Fitting a nanobody to an archaeal PIN domain

A surface that mixes hydrophobic and charged side chains poses a chemical problem: a binder must cover the nonpolar patches without stranding nearby charges away from water. The site considered here, on a PIN domain-containing protein from a Candidatus Woesearchaeota archaeon, was such a surface, formed mostly by helices and a short stretch of loop. All structures and binding outcomes below were predicted by computer, and none was measured.

Target sequence: MYFFDTYALFELIKGNRQYDKYKGYALKVCVLNIAELYWGLIKDVGMEESDKWLQKYKFEIITIDYNLILSAVKFRYEHKKQDISLTDSIGYLLAKKYGLKFLTGDKEFENFPNVEFVK

Starting nanobody: QVQLVESGGGLVQPGGSLRLSCVASGFTDSDYWMNWFRQAPGKEREFVAGVTGSDSTTYYADSVKGRFTVSRDDAKNTVYLQMNSLKPEDTGVYYCKRIESYGKPGLWGQGTQVTVSS

The predicted pose of the binder on its target:
């Protein structure tokens, strides 16, 4: 089972064939991944079409608690040289907490433990 | 390096038709979404129509649905926009855009002028 970061969501939706094997999995994400996805879709196809694309997918939204946010900020600060986003820090730690692999094509995560790296 | 070149614009009367082409040259890949945008004078660039990569699904802004048809010919690295029943409101510069990987800016063509007037 996978936690899909924003990169992975985008590439799966766009039809990147490297992501075809992940299409059968539940789309486990947090709300911040949805926010970033919508922003990117709006830029690519406009707001109206973006709404249509979002409605094609059923997301399993993992909630974020207070302690997870504090841990994510610490994680991000410890890795500040890699310029890891807060959203990715939250997603990575949620994946760890719930026994999921972190699915990403973001190069900064390629060598992290518990990562499924797909470009 | 990849370049996008639009062509086929011109002056046409209301109710007329035009077919635009967007030819990709250099390193190209059929997995990218290819979108058409247009910009009228004094307005923001707006989405018109597009086609996905591997499954070639087409999608359209409501303002052009039923009048415009997008298609792609991967052997020629070309995306087409067939514009029928043209209206003065369709006047503008038409751009094609290749949608890049997440986090990267899109690649734009230089544009082709479409003018619909009597």
């Amino acid at each position: 089972m996978y936690f899909f970061d924003t990169y992975a969501l985008f590439e799966l939706i766009k039809g990147n064939r490297q992501y075809d094997k992940y299409k059968g999995y539940a789309l486990k994400v947090c709300v911040l991944n949805i926010a970033e996805l919508y922003w990117g879709l709006i830029k690519d196809v406009g707001m109206e079409e973006s709404d249509k694309w979002l409605q094609k997918y059923k997301f399993e939204i993992i909630t974020i608690d207070y302690n997870l946010i504090l841990s994510a900020v610490k994680f991000r600060y410890e890795h500040k040289k890699q310029d890891i986003s807060l959203t990715d820090s939250i997603g990575y730690l949620l994946a760890k907490k719930y026994g999921l692999k972190f699915l990403t094509g973001d190069k900064e995560f390629e060598n992290f433990p518990n990562v499924e790296f797909v470009k | 390096q990849v370049q996008l070149v639009e062509s086929g614009g011109g002056l046409v009367q209301p109710g007329g038709s035009l077919r635009l082409s967007c030819v990709a040259s250099g390193f190209t890949d059929s997995d990218y979404w290819m979108n058409w945008f247009r910009q009228a004078p004094g307005k923001e660039r707006e989405f018109v129509a597009g086609v996905t990569g591997s499954d070639s699904t087409t999608y359209y802004a409501d303002s052009v649905k039923g009048r415009f048809t997008v298609s792609r010919d991967d052997a020629k690295n070309t995306v087409y926009l067939q514009m029928n029943s043209l209206k003065p409101e369709d006047t503008g510069v038409y751009y094609c855009k290749r949608i890049e990987s997440y986090g990267k800016p899109g690649l734009w063509g230089q544009g082709t002028q479409v003018t619909v007037s009597s």

Residues are numbered sequentially along each chain, without an antibody numbering scheme. The nanobody began with Trp33 of CDR1 against the target's Ile13, Lys14, Val45 and Trp53, and Tyr102 of CDR3 against its Thr6, Tyr7 and Phe10. Each candidate carried swaps in the nanobody and was compared with the reference, the best design up to that point.

1. The swaps D31N in CDR1 and G53A in CDR2 ranked better and were kept. Asp31 had formed a salt bridge with the target's Arg17, whereas neutral Asn31 lay against its Asn16. Gly53 had only grazed the target's Lys14, but Ala53 made a main-chain hydrogen bond with it. Alanine is less flexible than glycine and may have steadied the loop, although neither swap could be credited alone.

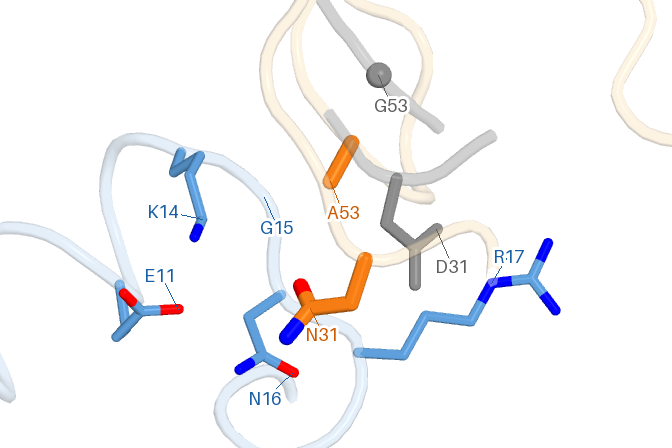
D31N and G53A near the target's Lys14, Asn16 and Arg17, with old side chains gray, new ones orange and target residues blue. These views use one predicted model apiece and draw its polar contacts as dashes; the text follows the consensus of the predictions, so the two can differ.

2. With N31A in CDR1 and S101Y in CDR3, predicted affinity fell sharply, and the reference stood. No reliable complex emerged. Alanine removed the amide that had rested on the target's Asn16, while tyrosine put a large ring where serine had skimmed its Tyr7, Glu11 and Lys14. Either lost contact or crowding could have been responsible.

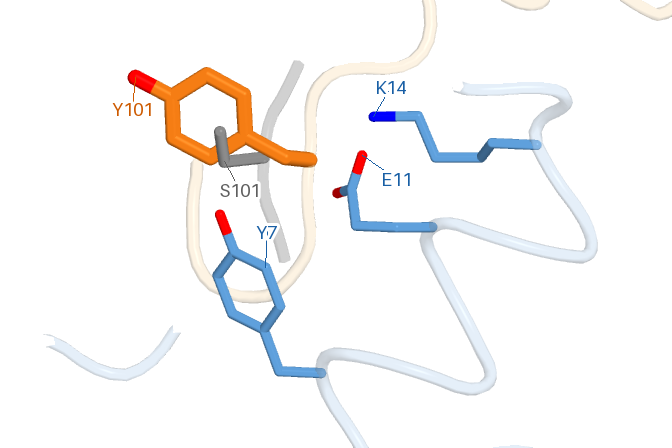
S101Y near the target's Tyr7, Glu11 and Lys14.

3. The CDR2 pair T52S and S54V ranked far lower and was discarded. The model could not place this candidate with confidence. Thr52 had packed against the target's Trp53, and serine lacks its methyl group. Ser54 had hydrogen-bonded to the backbone of the target's Gly15, and valine has no hydroxyl to offer such a polar edge.

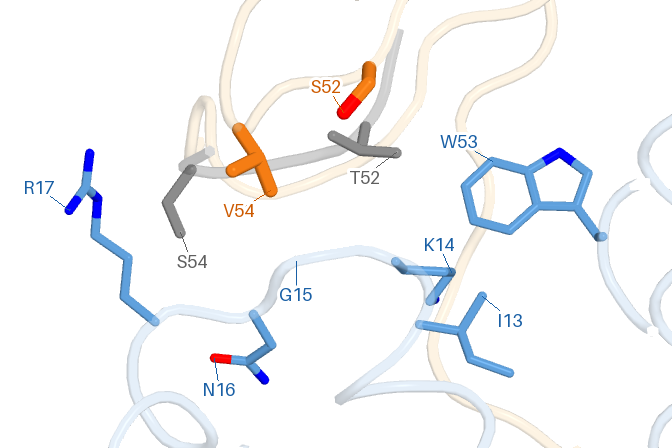
S54V and T52S with the target's Gly15, Arg17 and Trp53.

4. Combining Y59L in CDR2 with I99N in CDR3 was computed to be strongly unfavorable, so neither was retained. Tyr59 had covered the target's Val45, Glu49 and Trp53, and Ile99 had leaned on its Asp44. Both packing surfaces changed at once, and without a trustworthy pose their effects could not be separated.

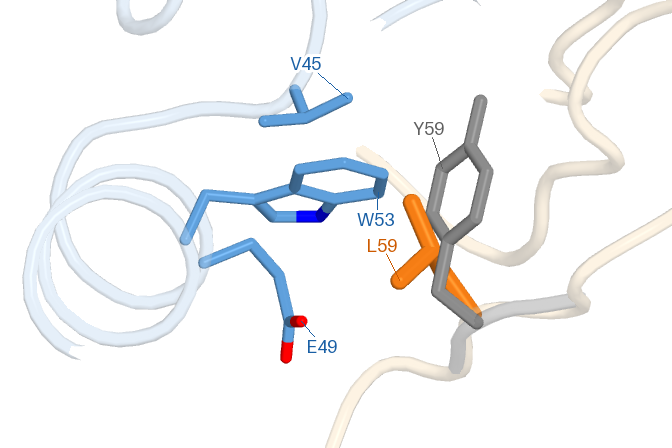
Y59L beside the target's Val45, Glu49 and Trp53.

5. D55Q in CDR2 and Y102I in CDR3 left the ranking about level, and the reference was unchanged. Position 55 had no lasting contact in either form. Ile102 kept the packing against the target's Thr6 and Phe10, exchanging contacts with Tyr7 and Glu11 for Leu37 and Gly40. This patch apparently could accept a hydrophobic side chain without a ring.

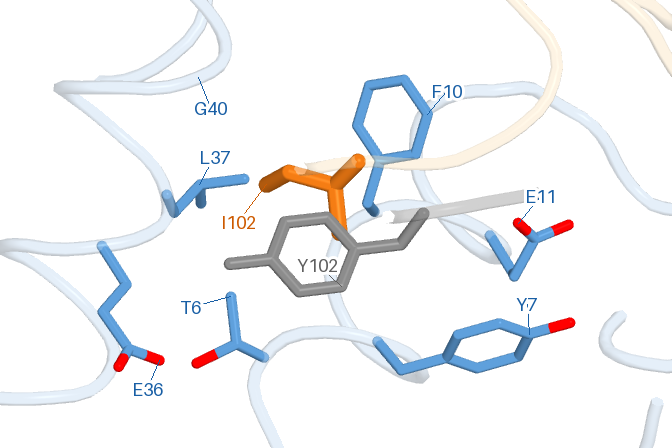
Y102I among the target's Thr6, Phe10, Leu37 and Gly40.

6. The candidate bearing A53G and I99M came out behind in the prediction and was dropped. Met99 reached the target's Lys14 as well as Asp44, but Gly53 lost the main-chain hydrogen bond to Lys14. The binder's Asn31 also left the target's Asn16. The result was consistent with alanine holding CDR2 in place, though methionine may have shared the blame.

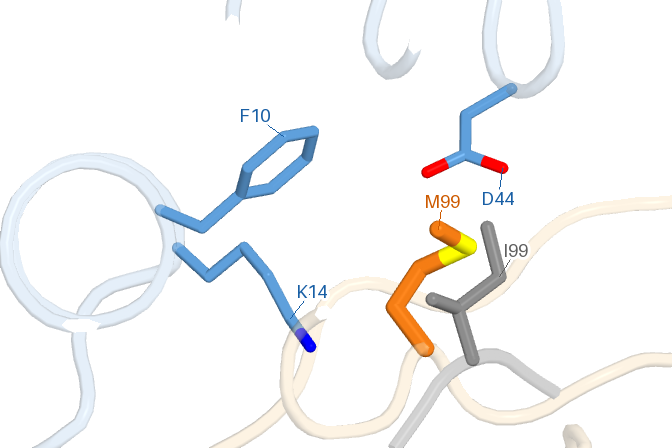
I99M near the target's Phe10, Lys14 and Asp44.

7. S54R with D55N, both in CDR2, ranked worse and was not carried forward. Arg54 gave up serine's hydrogen bonds to the target's Gly15 and brought a positive charge close to its Arg17. Main-chain bonds from CDR3 to the target's Lys14 and Glu11 also disappeared. Since position 55 still made no steady contact, the arginine was the likelier cause.

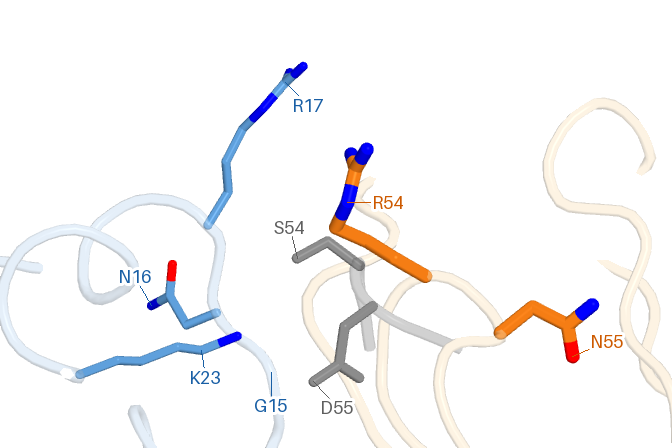
S54R and D55N near the target's Gly15, Arg17 and Lys23.

8. Predicted affinity rose with S54D and Y102F, and this candidate became the reference. Asp54 preserved the main-chain bond to the target's Gly15, added a backbone hydrogen bond to Arg17 and formed a salt bridge with Lys23. A carboxylate plausibly suited these basic neighbors despite the target's nearby Asp20. Phe102 kept tyrosine's packing partners and added the target's Glu36, but lost the bond to Glu11. Either swap could have contributed.

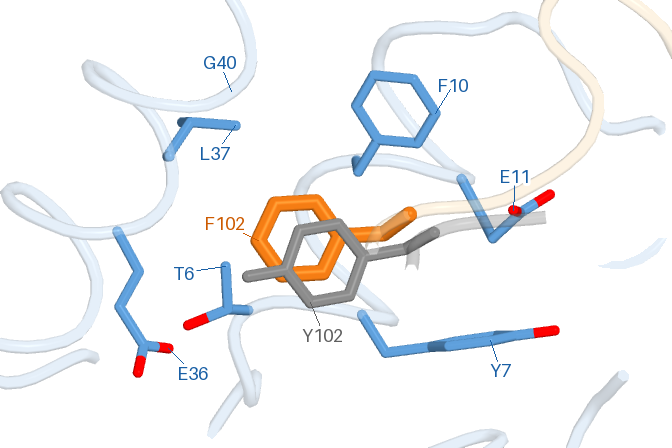
Y102F among the target's Thr6, Tyr7, Phe10 and Glu36.

9. D55G and F102Y together made little difference to the ranking and were set aside. Position 55 remained out of steady contact. Tyr102 packed against the target's Thr6 and Phe10 but no longer its Tyr7 or Glu36, and the salt bridge from the binder's Lys97 to the target's Asp44 lapsed. The two aromatic residues seemed roughly interchangeable here.

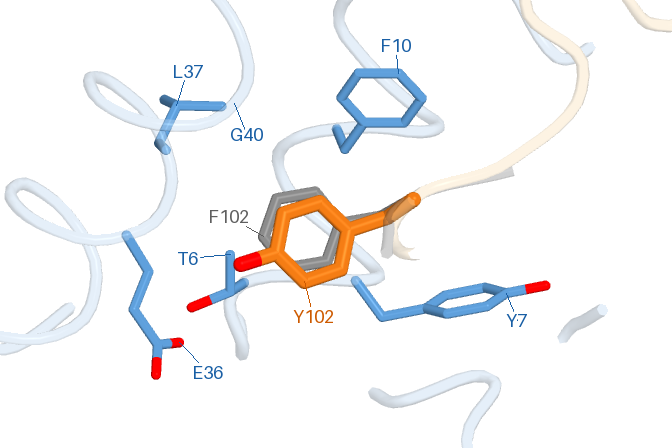
F102Y near the target's Thr6, Tyr7, Phe10 and Glu36.

10. The triple swap N31D, T57P and S101G ranked far worse and was rejected. Its placement on the target was uncertain. Asp31 restored a charge where asparagine had met the target's Asn16. Thr57 in CDR2 and Ser101 had touched the target only lightly, but proline restricts a backbone and glycine loosens one, so altered loop shape was another possible cause.

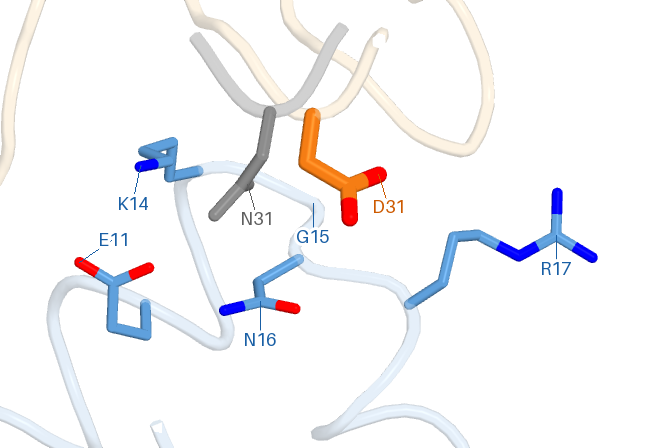
N31D near the target's Lys14, Asn16 and Arg17.

11. With D54N and T57Q the candidate ranked lower, and the reference held. Gln57 gained packing against the target's Trp53 and a hydrogen bond to its Lys56. Asn54 still bonded to the target's Gly15, but lost the Lys23 salt bridge and the backbone bond to Arg17. Because asparagine resembles aspartate in size, the result suggested that the charge mattered.

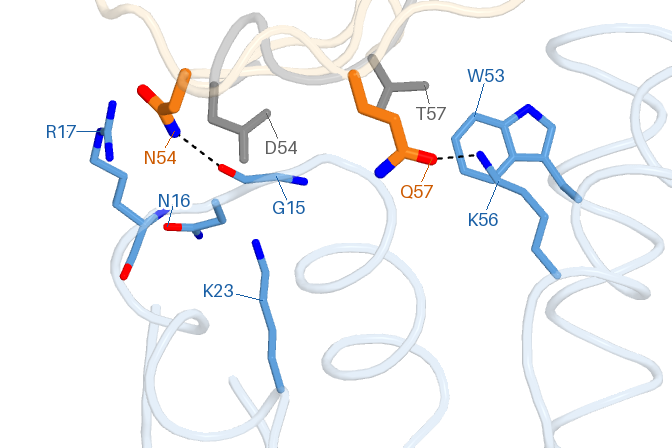
D54N and T57Q with the target's Gly15, Arg17, Lys23, Trp53 and Lys56.

12. N31W and F102H came out far behind in the prediction and were abandoned. No dependable binding arrangement was found. Tryptophan was much bulkier than the asparagine beside the target's Asn16, and histidine offered a more polar ring to the patch around its Phe10. Either mismatch might have been enough.

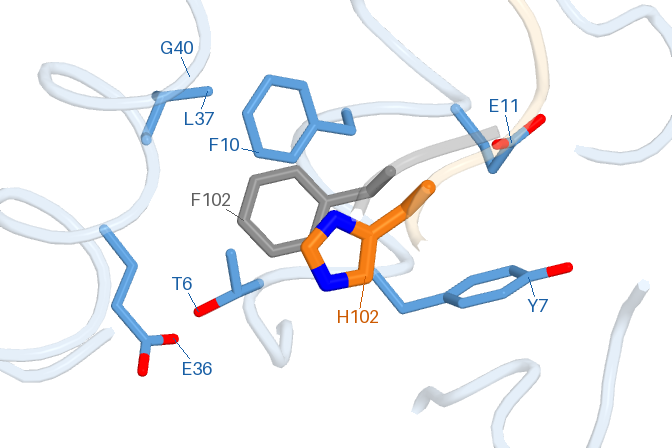
F102H among the target's Thr6, Tyr7, Phe10 and Glu36.

13. For A53E and F102L, predicted affinity fell steeply, leaving the reference in place. The complex was not confidently modelled. Ala53 had fitted closely against the target's Lys14 and Gly15, where a long, charged glutamate may have lacked room. Leucine also removed the aromatic ring from beside the target's Phe10, although isoleucine had been tolerated there.

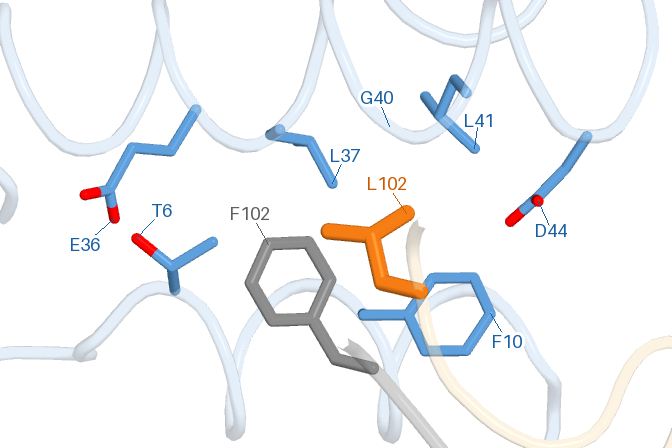
F102L near the target's Thr6, Phe10, Glu36 and Leu37.

14. Pairing N31H with A53W was computed to be highly unfavorable, and both were discarded. Each put a ring where a smaller side chain had met the target's Lys14–Asn16 stretch. Crowding was a reasonable inference, but there was no credible pose in which to check it.

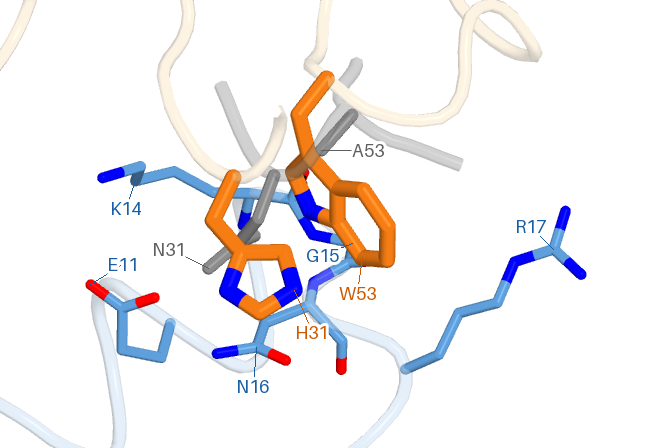
A53W and N31H beside the target's Lys14, Gly15 and Asn16.

15. The CDR1 swaps S30N and Y32A, together with F102Y, ranked higher and gave a new reference. Position 30 made no steady contact, and position 32 only brushed the target's Lys14, before and after. Tyr102 left the target's Tyr7, reached Gly40 and hydrogen-bonded to the backbone of Glu36. The binder's Lys97 traded its salt bridge with the target's Asp44 for a bond to that residue's backbone. F102Y had brought no gain in candidate 9, so the CDR1 changes may have helped indirectly.

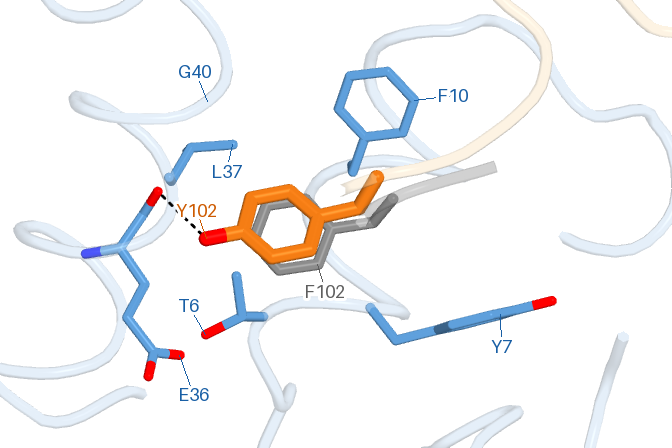
F102Y among the target's Thr6, Phe10, Glu36 and Gly40.

16. I99P and S101T, both in CDR3, ranked far lower and were not kept. Pro99 still packed against the target's Asp44, and Thr101, like serine, made only glancing contact. Elsewhere some contacts formed, while the binder's Trp33 left the target's Phe10 and Lys97 lost its bond to the Asp44 backbone. These shifts did not clearly explain so large a drop, though proline may have distorted the loop.

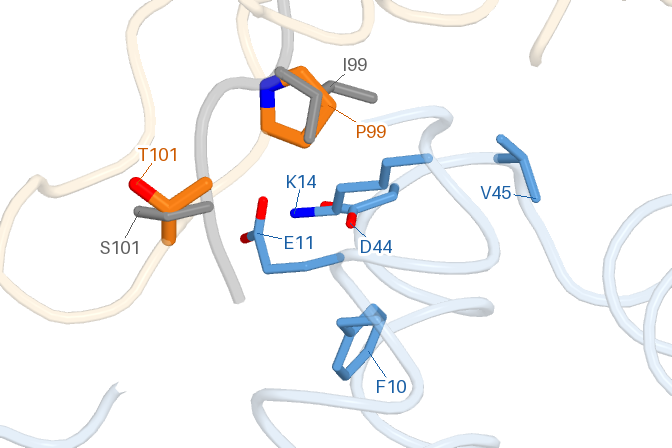
I99P and S101T near the target's Phe10, Glu11, Lys14 and Asp44.

17. N31D with A53G came out far behind in the prediction, and the reference stayed. The model no longer settled on a convincing complex. In the reference, both Asn31 and Ala53 hydrogen-bonded through their backbones to the target's Lys14. Reversing the swaps of candidate 1 supported the value of this pair without dividing the credit.

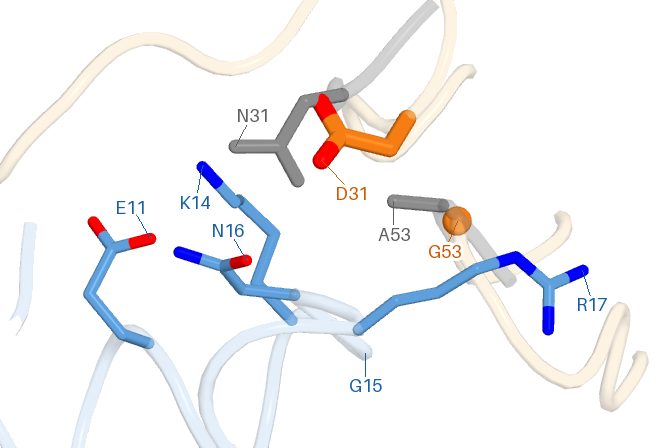
N31D and A53G near the target's Lys14, Asn16 and Arg17, with the variant laid onto the earlier design's pose.

18. A32Q in CDR1, with Y102L and K104N in CDR3, ranked much worse and was rejected. Leu102 kept the target's Thr6 and Phe10 but lost Glu36, including the hydrogen bond, and Gly40. Positions 32 and 104 lost their faint contacts with the target's Lys14 and Asp44, respectively. The binder's Trp33 also left the target's Leu41 and Val45, suggesting a wider loosening that could not be assigned to one swap.

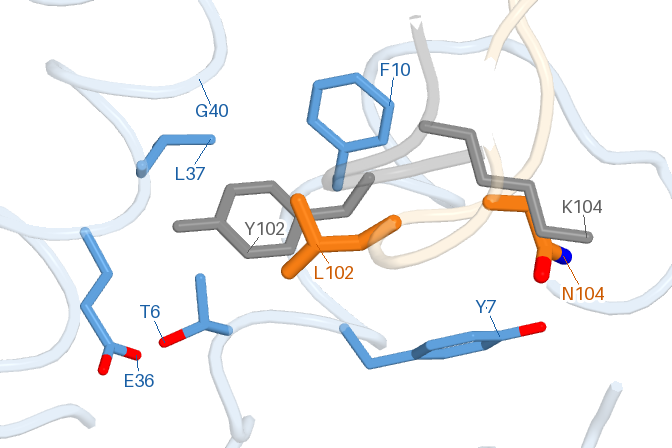
Y102L and K104N with the target's Thr6, Phe10, Glu36 and Gly40.

19. The CDR2 swaps D55G and Y59S came out ahead in the prediction and were adopted. Position 55 again had no steady partner. Tyr59 had rested on the target's Trp53, whereas Ser59 hydrogen-bonded to its Glu49. The binder's Thr52 and Thr57 now packed against Trp53, and its Trp33 reached the target's Ile13. Removing the ring may have allowed a closer fit, though glycine could also have eased the loop's shape.

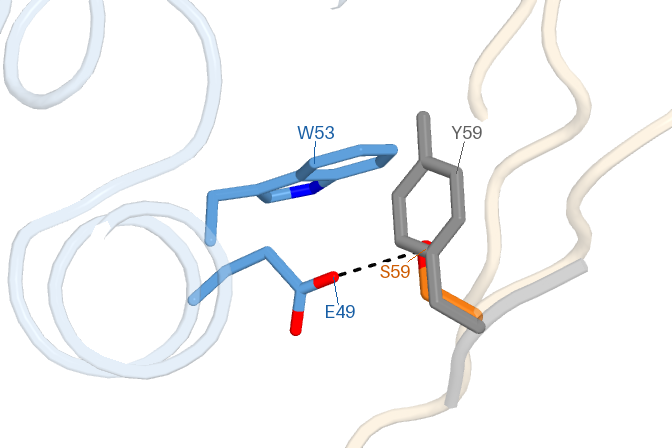
Y59S beside the target's Glu49 and Trp53.

Candidate 19 was the best design overall. It carried S30N, D31N, Y32A, G53A, S54D, D55G and Y59S, ranked far better than the starting nanobody and had a confidently predicted interface.

Final nanobody: QVQLVESGGGLVQPGGSLRLSCVASGFTDNNAWMNWFRQAPGKEREFVAGVTADGSTTSYADSVKGRFTVSRDDAKNTVYLQMNSLKPEDTGVYYCKRIESYGKPGLWGQGTQVTVSS

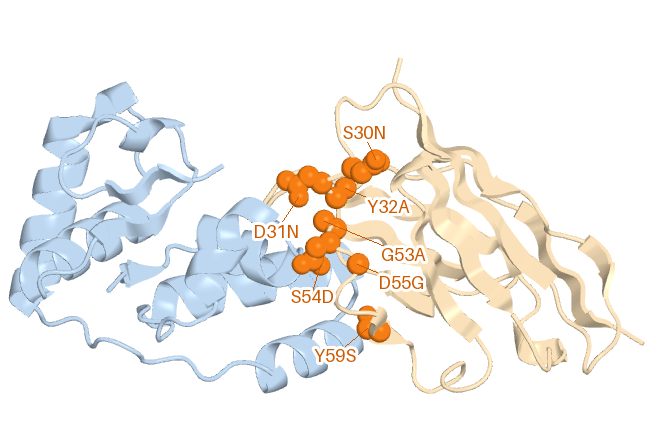
The final complex, with the target pale blue, the binder pale orange and side chains that differ from the start as orange spheres.

The predictions favored a hydrophobic center with well-matched polar edges. At the center, the binder's Trp33, which was never varied, covered the target's Phe10, Ile13, Lys14, Leu41, Val45 and Trp53, with the framework's Phe37 and Phe47 also meeting Val45. Position 102 suited tyrosine or phenylalanine against the target's Thr6 and Phe10, and tolerated isoleucine. Ile99 packed against the target's Phe10 and Asp44, while the unvaried Lys97 bonded to the backbone of its Lys43 and Asp44.

Along the target's Lys14–Arg17 stretch, the predictions favored main-chain hydrogen bonding, with a modest neutral amide at binder position 31, alanine at 53 and aspartate at 54, within reach of the target's Lys23. Near the target's Trp53, they favored threonines at 52 and 57 and a small hydroxyl side chain at 59 facing its Glu49. Position 55 appeared permissive.

The changes to avoid, each seen only alongside other swaps, were bulky residues at 31 or 53, glycine at 53, arginine, valine or asparagine at 54, proline at 57 or 99, and leucine or histidine at 102. Every replacement of Ile99 or Ser101 also belonged to a candidate that ranked lower, so the predictions favored leaving that part of CDR3 intact.